Target, 5-carboxymethyl-2-hydroxymuconate isomerase from Roseobacteraceae: MPHVVIEYAEAHLGEPAITALMQAAYEVCATSGVMQPEDVKVRAIPLRHLLLQGGAESFVHITLSLLAGRTPEQKEGHAIALRTRLTADFPDIDALSIDIRDMDPAAYKNAFGSGERGDRVLV

Starting minibinder: MKLFEEMSDEEKYEALKRGIKHIAESNGKTPEEVLEFVKNFLKRFKDDPEVRITFLNALNLIAEKSEGAEISDEEFEEIKKLLE

A model of the two together, with the target as the first chain:
């Protein structure tokens, strides 16, 4: 059940840019072959206050939370794929970073509708 | 969105060539630098189809935003072998 949290500099990425960024991140996850497209949840958090070095102004940090089970190398590979897409689409972001985190299956539970008639699946 | 694994071999090769060119242009790199990056990634994960297909689909999505690329078949040959 992937969660994609995008923290971004509000002053430097307007609504069209953050909408496109969310969609690009979604697409990488949804085409991974290991995440069901309907399970990917993307959200963006605007930041008003940042202290960055070297004259950097635009900022994006993405946390991708996945159920545990991948090796560190596999997580690195997925992070590189996401970074590759985002730097190609958004080459003007001064500071872009991606971190992949494990969720413990014993501690992560959710309930979601089937998408049809509101039936809820507990997993 | 059309998955990389659903494409013909020719479609795959052309998509990767476009993706590599677009990455090079966007990031101020040469096509040769990006070819080497892609080649090394595919070699590194040759036994991990999950990671490989995630990356290849990311390249295909990049390619959908770009126009034709001029990467020679000779320069691309090693990548073709890695896709086999």
């Amino acid at each position: 059940m992937p969660h994609v949290v995008i923290e971004y500099a509000e002053a430097h990425l307007g609504e069209p840019a953050i909408t496109a960024l969310m969609q690009a991140a979604y697409e990488v996850c949804a085409t991974s072959g290991v995440m069901q497209p309907e399970d990917v949840k993307v959200r963006a958090i605007p930041l008003r206050h940042l202290l960055l070095q070297g004259g950097a102004e635009s900022f994006v940090h993405i946390t991708l939370s996945l159920l545990a089970g991948r090796t560190p190398e596999q997580k690195e590979g997925h992070a590189i794929a996401l970074r590759t897409r985002l730097t190609a689409d958004f080459p003007d972001i001064d500071a872009l970073s991606i971190d992949i985190r494990d969720m413990d299956p014993a501690a992560y539970k959710n309930a979601f509708g089937s998408g049809e008639r509101g039936d809820r699946v507990l997993v | 969105m059309k998955l990389f694994e659903e494409m013909s071999d020719e479609e795959k090769y052309e998509a990767l060539k476009r993706g590599i060119k677009h990455i090079a242009e966007s990031n101020g790199k040469t096509p040769e630098e990006v070819l080497e990056f892609v080649k090394n990634f595919l070699k590194r994960f040759k036994d991990d189809p999950e990671v490989r297909i995630t990356f290849l689909n990311a390249l295909n999505l990049i390619a959908e935003k770009s126009e034709g690329a001029e990467i020679s078949d000779e320069e691309f040959e090693e990548i073709k072998k890695l896709l086999e």

All structures and binding outcomes here were computed, and none was measured.

## Mutant 1

L3F/F41W/R44E altered three contacts. The binder's Leu3 had rested on the target's Thr31, Phe41 had covered Gly77 and Ile80, and Arg44 had formed salt bridges with Glu73 and Glu76. Predicted binding was far weaker than for the starting design, which remained the current lead. No reliable complex emerged. A glutamate facing two target glutamates probably caused repulsion, and the larger rings may have added crowding.

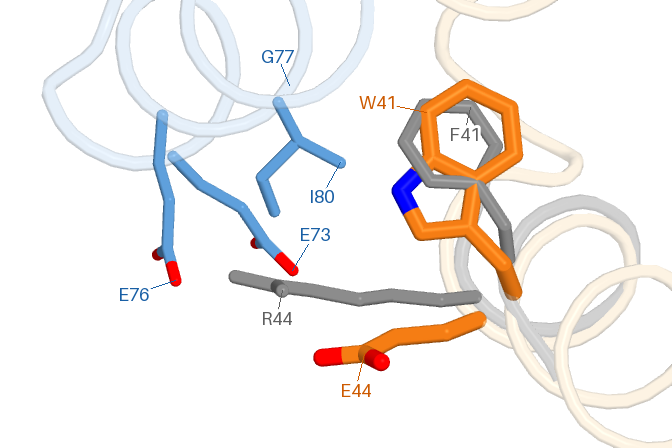
F41W and R44E overlaid on the starting pose, with old side chains gray, new ones orange, and target residues Glu73, Glu76, Gly77 and Ile80 blue. Here and below, any dashes link polar atoms that lie close in one sampled model; the discussion ignores those that don't recur across predictions.

## Mutant 2

In K12Q/L61Q/E64Q, only Leu61 had made steady contact, lying against the target's Glu27 and Arg85. The mutant came out ahead in the prediction and became the current lead. Gln61 kept that packing and added hydrogen bonds to the target's Thr31, Arg85 and Glu27 backbone, while Gln12 and Gln64 made no lasting contact. An amide can both donate and accept hydrogen bonds, which plausibly suited this polar patch.

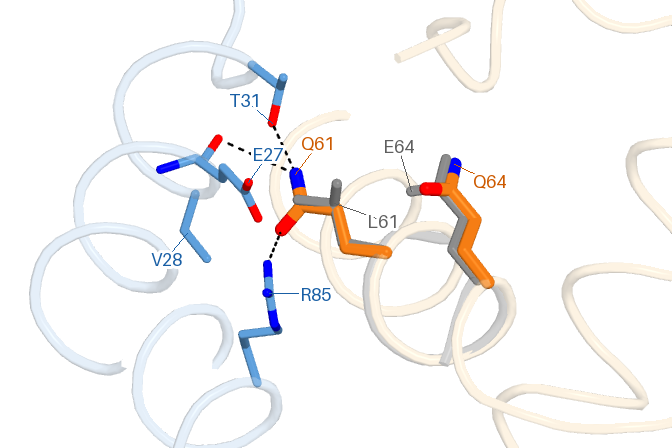
L61Q and E64Q with target residues Glu27, Val28, Thr31 and Arg85.

## Mutant 3

F37K/F41V/R44L replaced the two helix 2 phenylalanines that lay on the target's Ile80, along with the arginine paired with its Glu73 and Glu76. Predicted binding fell far below the current lead's, and the model found no convincing placement. Losing both aromatic cover and charge pairing probably left this helix little to hold.

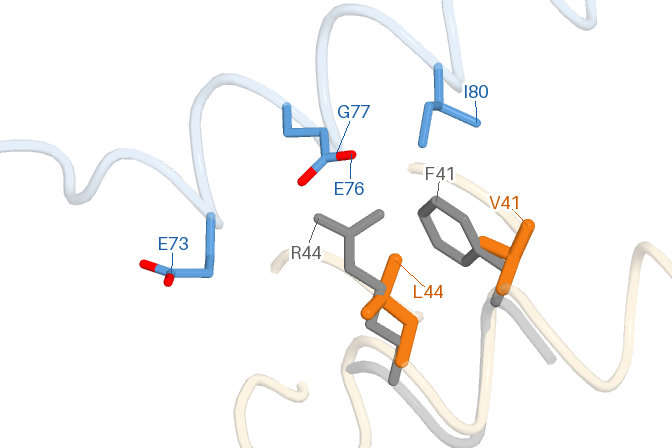
R44L and F41V beside target residues Glu73, Glu76, Gly77 and Ile80.

## Mutant 4

I53N/Q61L/E84Q returned leucine to position 61, where glutamine had hydrogen-bonded to the target's Glu27, Thr31 and Arg85. The binder's Ile53 had only grazed Thr31 and Ser32, and Glu84 had no steady partner. This mutant came out behind in the prediction. Leu61 packed against the target's Glu27, Val28 and Arg85 without hydrogen bonding, and neither Asn53 nor Gln84 held a contact. Together with mutant 2, this suggested that polar bonds mattered at position 61, though neither isolated the change.

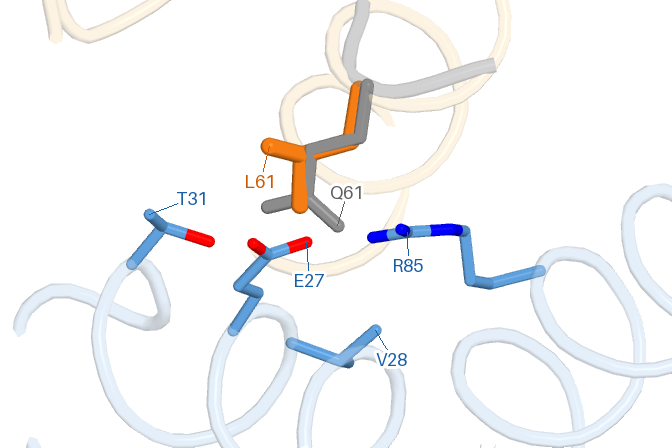
Q61L among target residues Glu27, Val28, Thr31 and Arg85.

## Mutant 5

Before L3V/E50I/N57D, the binder's Leu3 and Asn57 both touched the target's Thr31, with Asn57 hydrogen-bonded to its backbone, and Glu50 lay against Val34. The changes made predicted binding much weaker. Val3 lost its contact, Ile50 still met Val34, and Asp57 stayed on Thr31 without the hydrogen bond. A charged aspartate cannot donate to a backbone carbonyl, which may explain part of the loss.

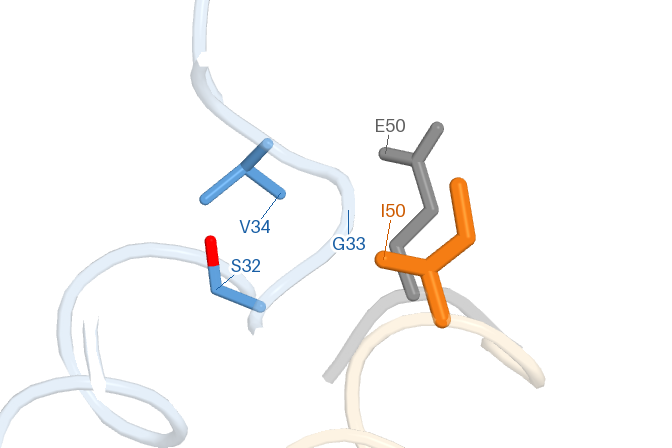
E50I near target residues Ser32, Gly33 and Val34.

## Mutant 6

H22Y/E50F/N57Y put large aromatic rings where His22 had brushed the target's Ala88, Glu50 had met Val34, and Asn57 had bonded to the Thr31 backbone. The mutant finished far behind in the prediction, with no trustworthy bound structure. The rings may have been too bulky, and tyrosine was unlikely to reproduce asparagine's short reach to the backbone.

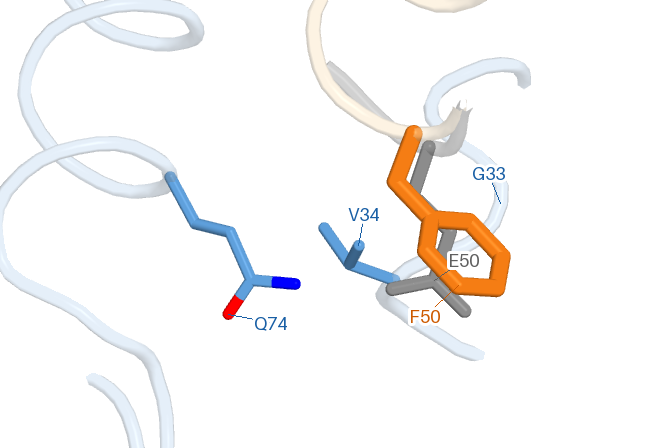
E50F with target residues Gly33, Val34 and Gln74.

## Mutant 7

R44H/D48N/E50I removed three binder charges. Arg44 had paired with the target's Glu73 and Glu76, Asp48 had hydrogen-bonded to Gln74, and Glu50 had touched Val34. Weaker binding was predicted. Ile50 preserved its contact, but His44 only skimmed Glu76, and Asn48 lay loosely by Thr71, Glu73 and Gln74. Histidine is shorter than arginine and mostly neutral, so the missing salt bridges, along with the lost Gln74 bond, were likely causes.

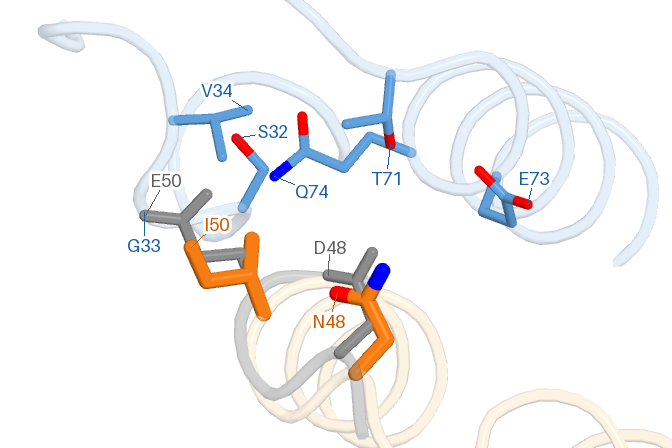
E50I and D48N near target residues Val34, Thr71, Glu73 and Gln74.

## Mutant 8

L16A/G19A/H22K changed helix 1, where Leu16 and Gly19 had no steady target contact and His22 just reached the target's Ala88. Predicted binding was stronger, making this the current lead. Lys22 packed against Ala88, and the binder's Ile23 and Ser26 gained contacts with the target's Thr84 and Pro91, respectively. Neither alanine engaged the target. Because alanine favors a helix more than glycine does, G19A may have helped by steadying this segment.

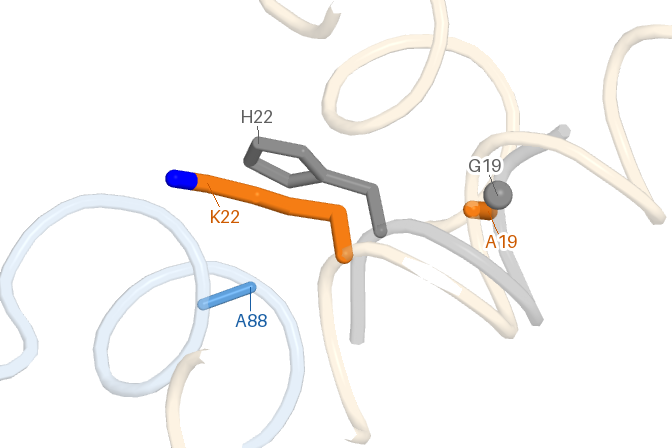
H22K and G19A with target residue Ala88.

## Mutant 9

L35I/G68P/E70D involved one residue in helix 2 and two in a binder loop, none in steady contact with the target. In the prediction it came out ahead, and it replaced the current lead. The new residues made no lasting target contact either, so the contacts did not explain the gain. Proline might have stiffened the loop.

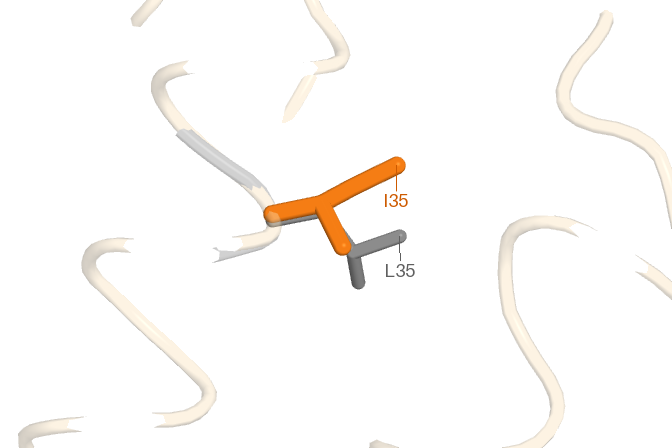
L35I, with no target residue near enough to be drawn.

## Mutant 10

S26L/E50S/I62V touched both ends of the interface. In the current lead, Ser26 hydrogen-bonded to the target's Ala88 backbone and Ile62 lay across Thr84, Arg85 and Ala88. Glu50 now formed a salt bridge with the target's Arg70 and a hydrogen bond with His78, besides touching Val34.

Predicted binding weakened sharply. Leu26 packed on the target's Ala88 and Pro91 but lacked the hydrogen bond, Ser50 traded all its predecessor's contacts for a bond to Gln74, and Val62 no longer reached Thr84. Lost polar anchors and thinner packing probably both contributed.

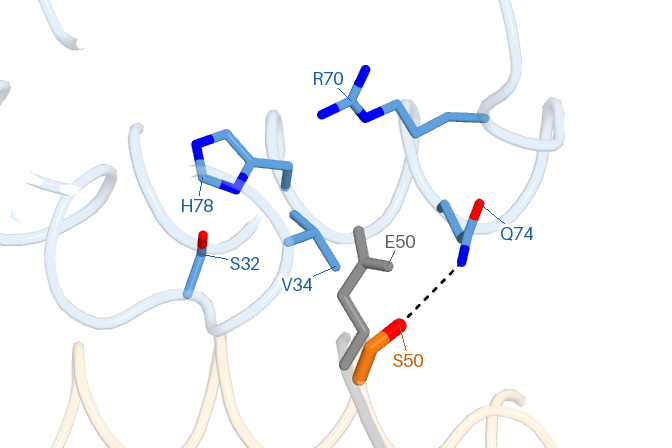
E50S among target residues Val34, Arg70, Gln74 and His78.

## Mutant 11

S26V/F41Q/Q61E replaced the serine bonded to the target's Ala88, the ring over Gly77 and Ile80, and the amide linking Glu27, Thr31 and Arg85. The prediction placed it far behind the current lead. Val26 lost the hydrogen bond, and Gln41 touched only Ile80. Glu61 kept the Thr31 bond and gained a salt bridge to Arg85, but lost the Glu27 backbone bond and sat near that residue's negative charge. Attraction to one neighbor may thus have been offset by repulsion from the other.

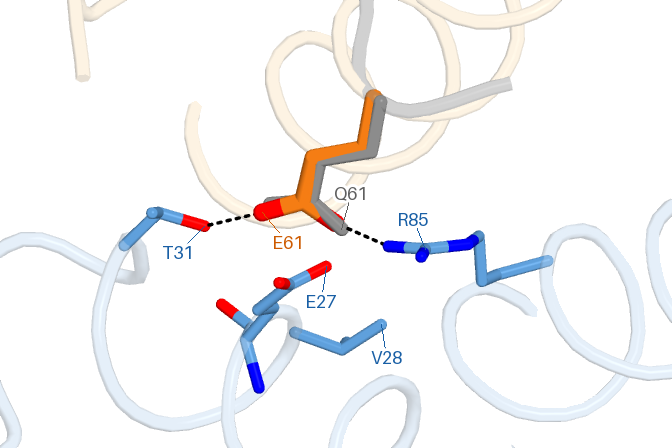
Q61E with target residues Glu27, Val28, Thr31 and Arg85.

## Mutant 12

L3N/V51E/F55Y added polarity where Leu3 had touched the target's Thr31, Val51 had fitted against Gln74 and Gly77, and Phe55 had covered Ala81 and Thr84. Binding was predicted to be far weaker, and no dependable complex was obtained. Burying a carboxylate or hydroxyl without a partner is costly, a plausible problem at these central helix 3 positions.

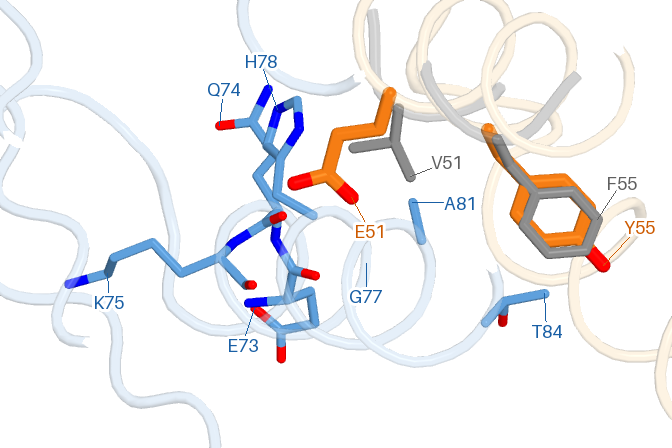
V51E and F55Y overlaid on the current lead's pose, near target residues Gln74, Gly77, Ala81 and Thr84.

## Mutant 13

F37L/N57G/Q61K exchanged the phenylalanine on the target's Ile80 and the two amides bonded around its Glu27, Thr31 and Arg85. It trailed by a wide margin in the prediction. Leu37 lost Ile80, and Gly57 scarcely met Thr31. Lys61 packed against Glu27 and Arg85 but formed no hydrogen bond or salt bridge. A positive charge apparently could not stand in for glutamine, though the other losses could also have accounted for the drop.

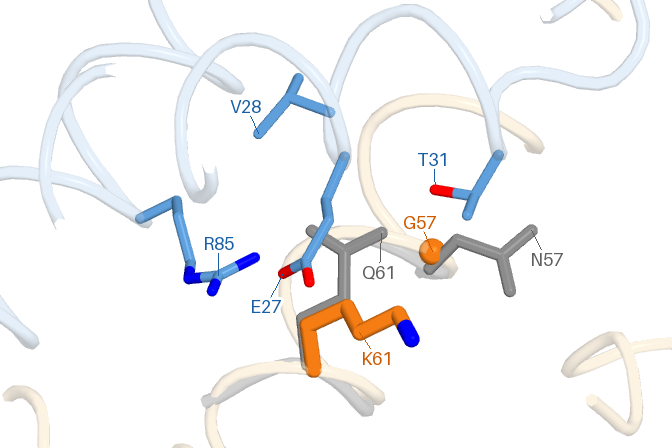
Q61K and N57G beside target residues Glu27, Val28, Thr31 and Arg85.

## Mutant 14

F37S/R44H/A58G shortened three side chains. Phe37 had contacted the target's Ile80, Arg44 had paired with Glu76, and Ala58 had lightly touched Val28, Ala81 and Arg85. Much weaker predicted binding followed, with the binder's position left uncertain. Serine probably exposed Ile80, histidine likely gave up the salt bridge as in mutant 7, and glycine may have loosened helix 3.

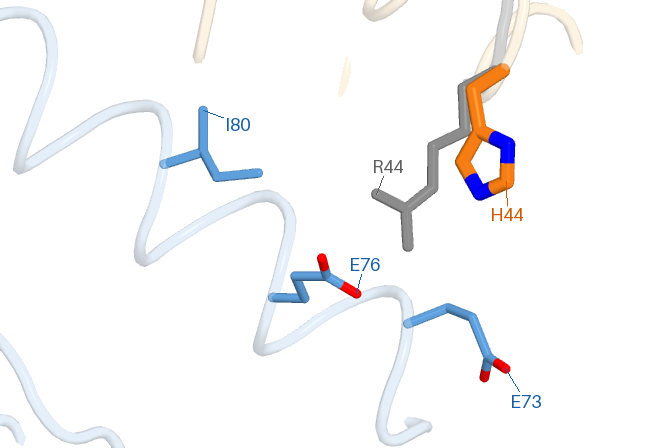
R44H overlaid on the current lead's pose, with target residues Glu73, Glu76 and Ile80.

## Mutant 15

N27M/E50R/I62Q altered Asn27, which had hydrogen-bonded to the target's Thr87; Glu50, the partner of Arg70 and His78; and Ile62, which had rested on Thr84, Arg85 and Ala88. The mutant came out far behind in the prediction and yielded no credible docking. Arg50 would have faced the target's Arg70 with a like charge, while the other changes probably sacrificed a hydrogen bond and nonpolar packing.

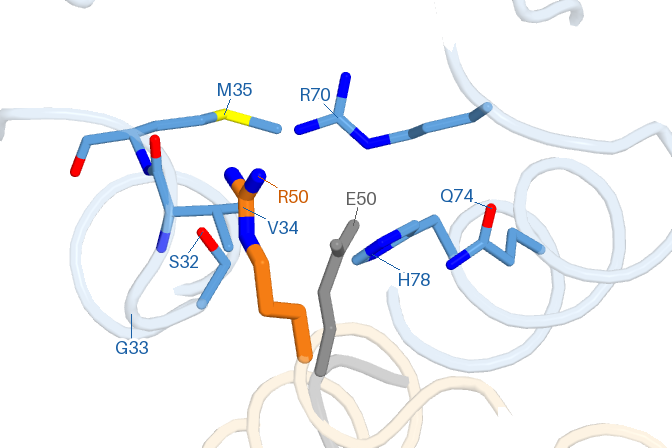
E50R overlaid on the current lead's pose, near target residues Val34, Arg70, Gln74 and His78.

## Mutant 16

R44Q/Q61R/I62G changed the arginine paired with the target's Glu76 and the two neighbors that had contacted its Arg85. Predicted binding was again far weaker, without a well-defined complex. Gln44 could not form a salt bridge, Arg61 may have repelled the target's Arg85, and Gly62 had no side chain to fill the space left by isoleucine.

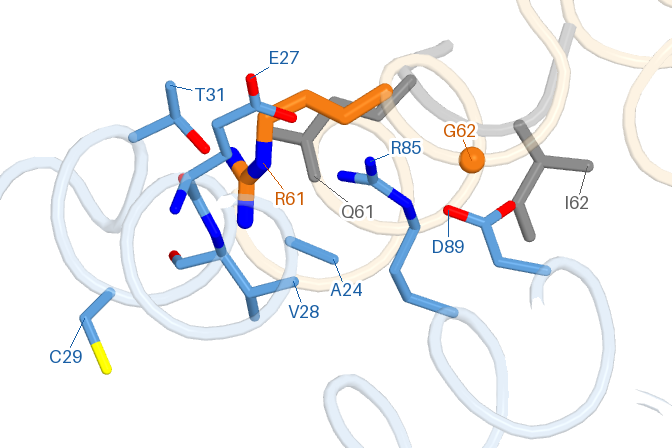
Q61R and I62G overlaid on the current lead's pose, with target residues Glu27, Thr31, Arg85 and Asp89.

## Mutant 17

I23F/S26V/I62Y focused on one patch, where the binder's Ile23 and Ile62 both met the target's Thr84 and Ser26 bonded to the Ala88 backbone. It ranked far behind in the prediction, and no bound arrangement was convincing. Two new rings may have overfilled the space, and valine lacked serine's hydroxyl.

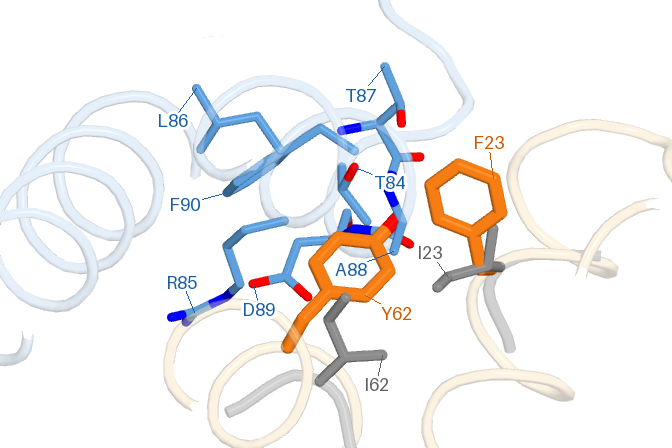
I62Y and I23F overlaid on the current lead's pose, near target residues Thr84, Arg85, Thr87 and Ala88.

## What the predictions favor

The best design was mutant 9, which carried K12Q/L16A/G19A/H22K/L35I/L61Q/E64Q/G68P/E70D. Its interface was modelled with confidence, and its predicted binding was far stronger than the starting design's.

Final sequence: MKLFEEMSDEEQYEAAKRAIKKIAESNGKTPEEVIEFVKNFLKRFKDDPEVRITFLNALNQIAQKSEPADISDEEFEEIKKLLE

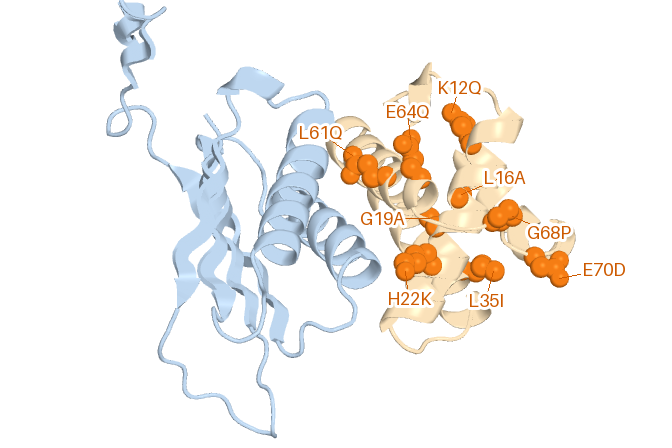
The final complex, with the target pale blue, the binder pale orange, and side chains that differ from the start as orange spheres.

Because changes came in groups, preferences at single positions are inferences. The predictions favored a nonpolar center, with binder Phe37, Phe41, Val51 and Phe55 covering the target helix from Gln74 to Thr84, and medium-sized Ile23 and Ile62 meeting Thr84.

Around that center, they favored matched polar groups: Arg44 for the target's Glu76, Asp48 for Gln74, and Glu50 for Arg70 and His78. Ser26 and Asn57 supplied hydrogen bonds to the target backbone at Ala88 and Thr31, and Asn27 bonded to Thr87. Neutral Gln61 suited the mixed charges of the target's Glu27 and Arg85. The binder's Phe45, Thr54 and Lys65 also made contacts but were never varied.

The predictions argued against reversing the charges at binder positions 44 and 50, placing a charge at 61, removing the hydrogen-bonding groups at 26 and 57, and making the central side chains smaller, bulkier or more polar.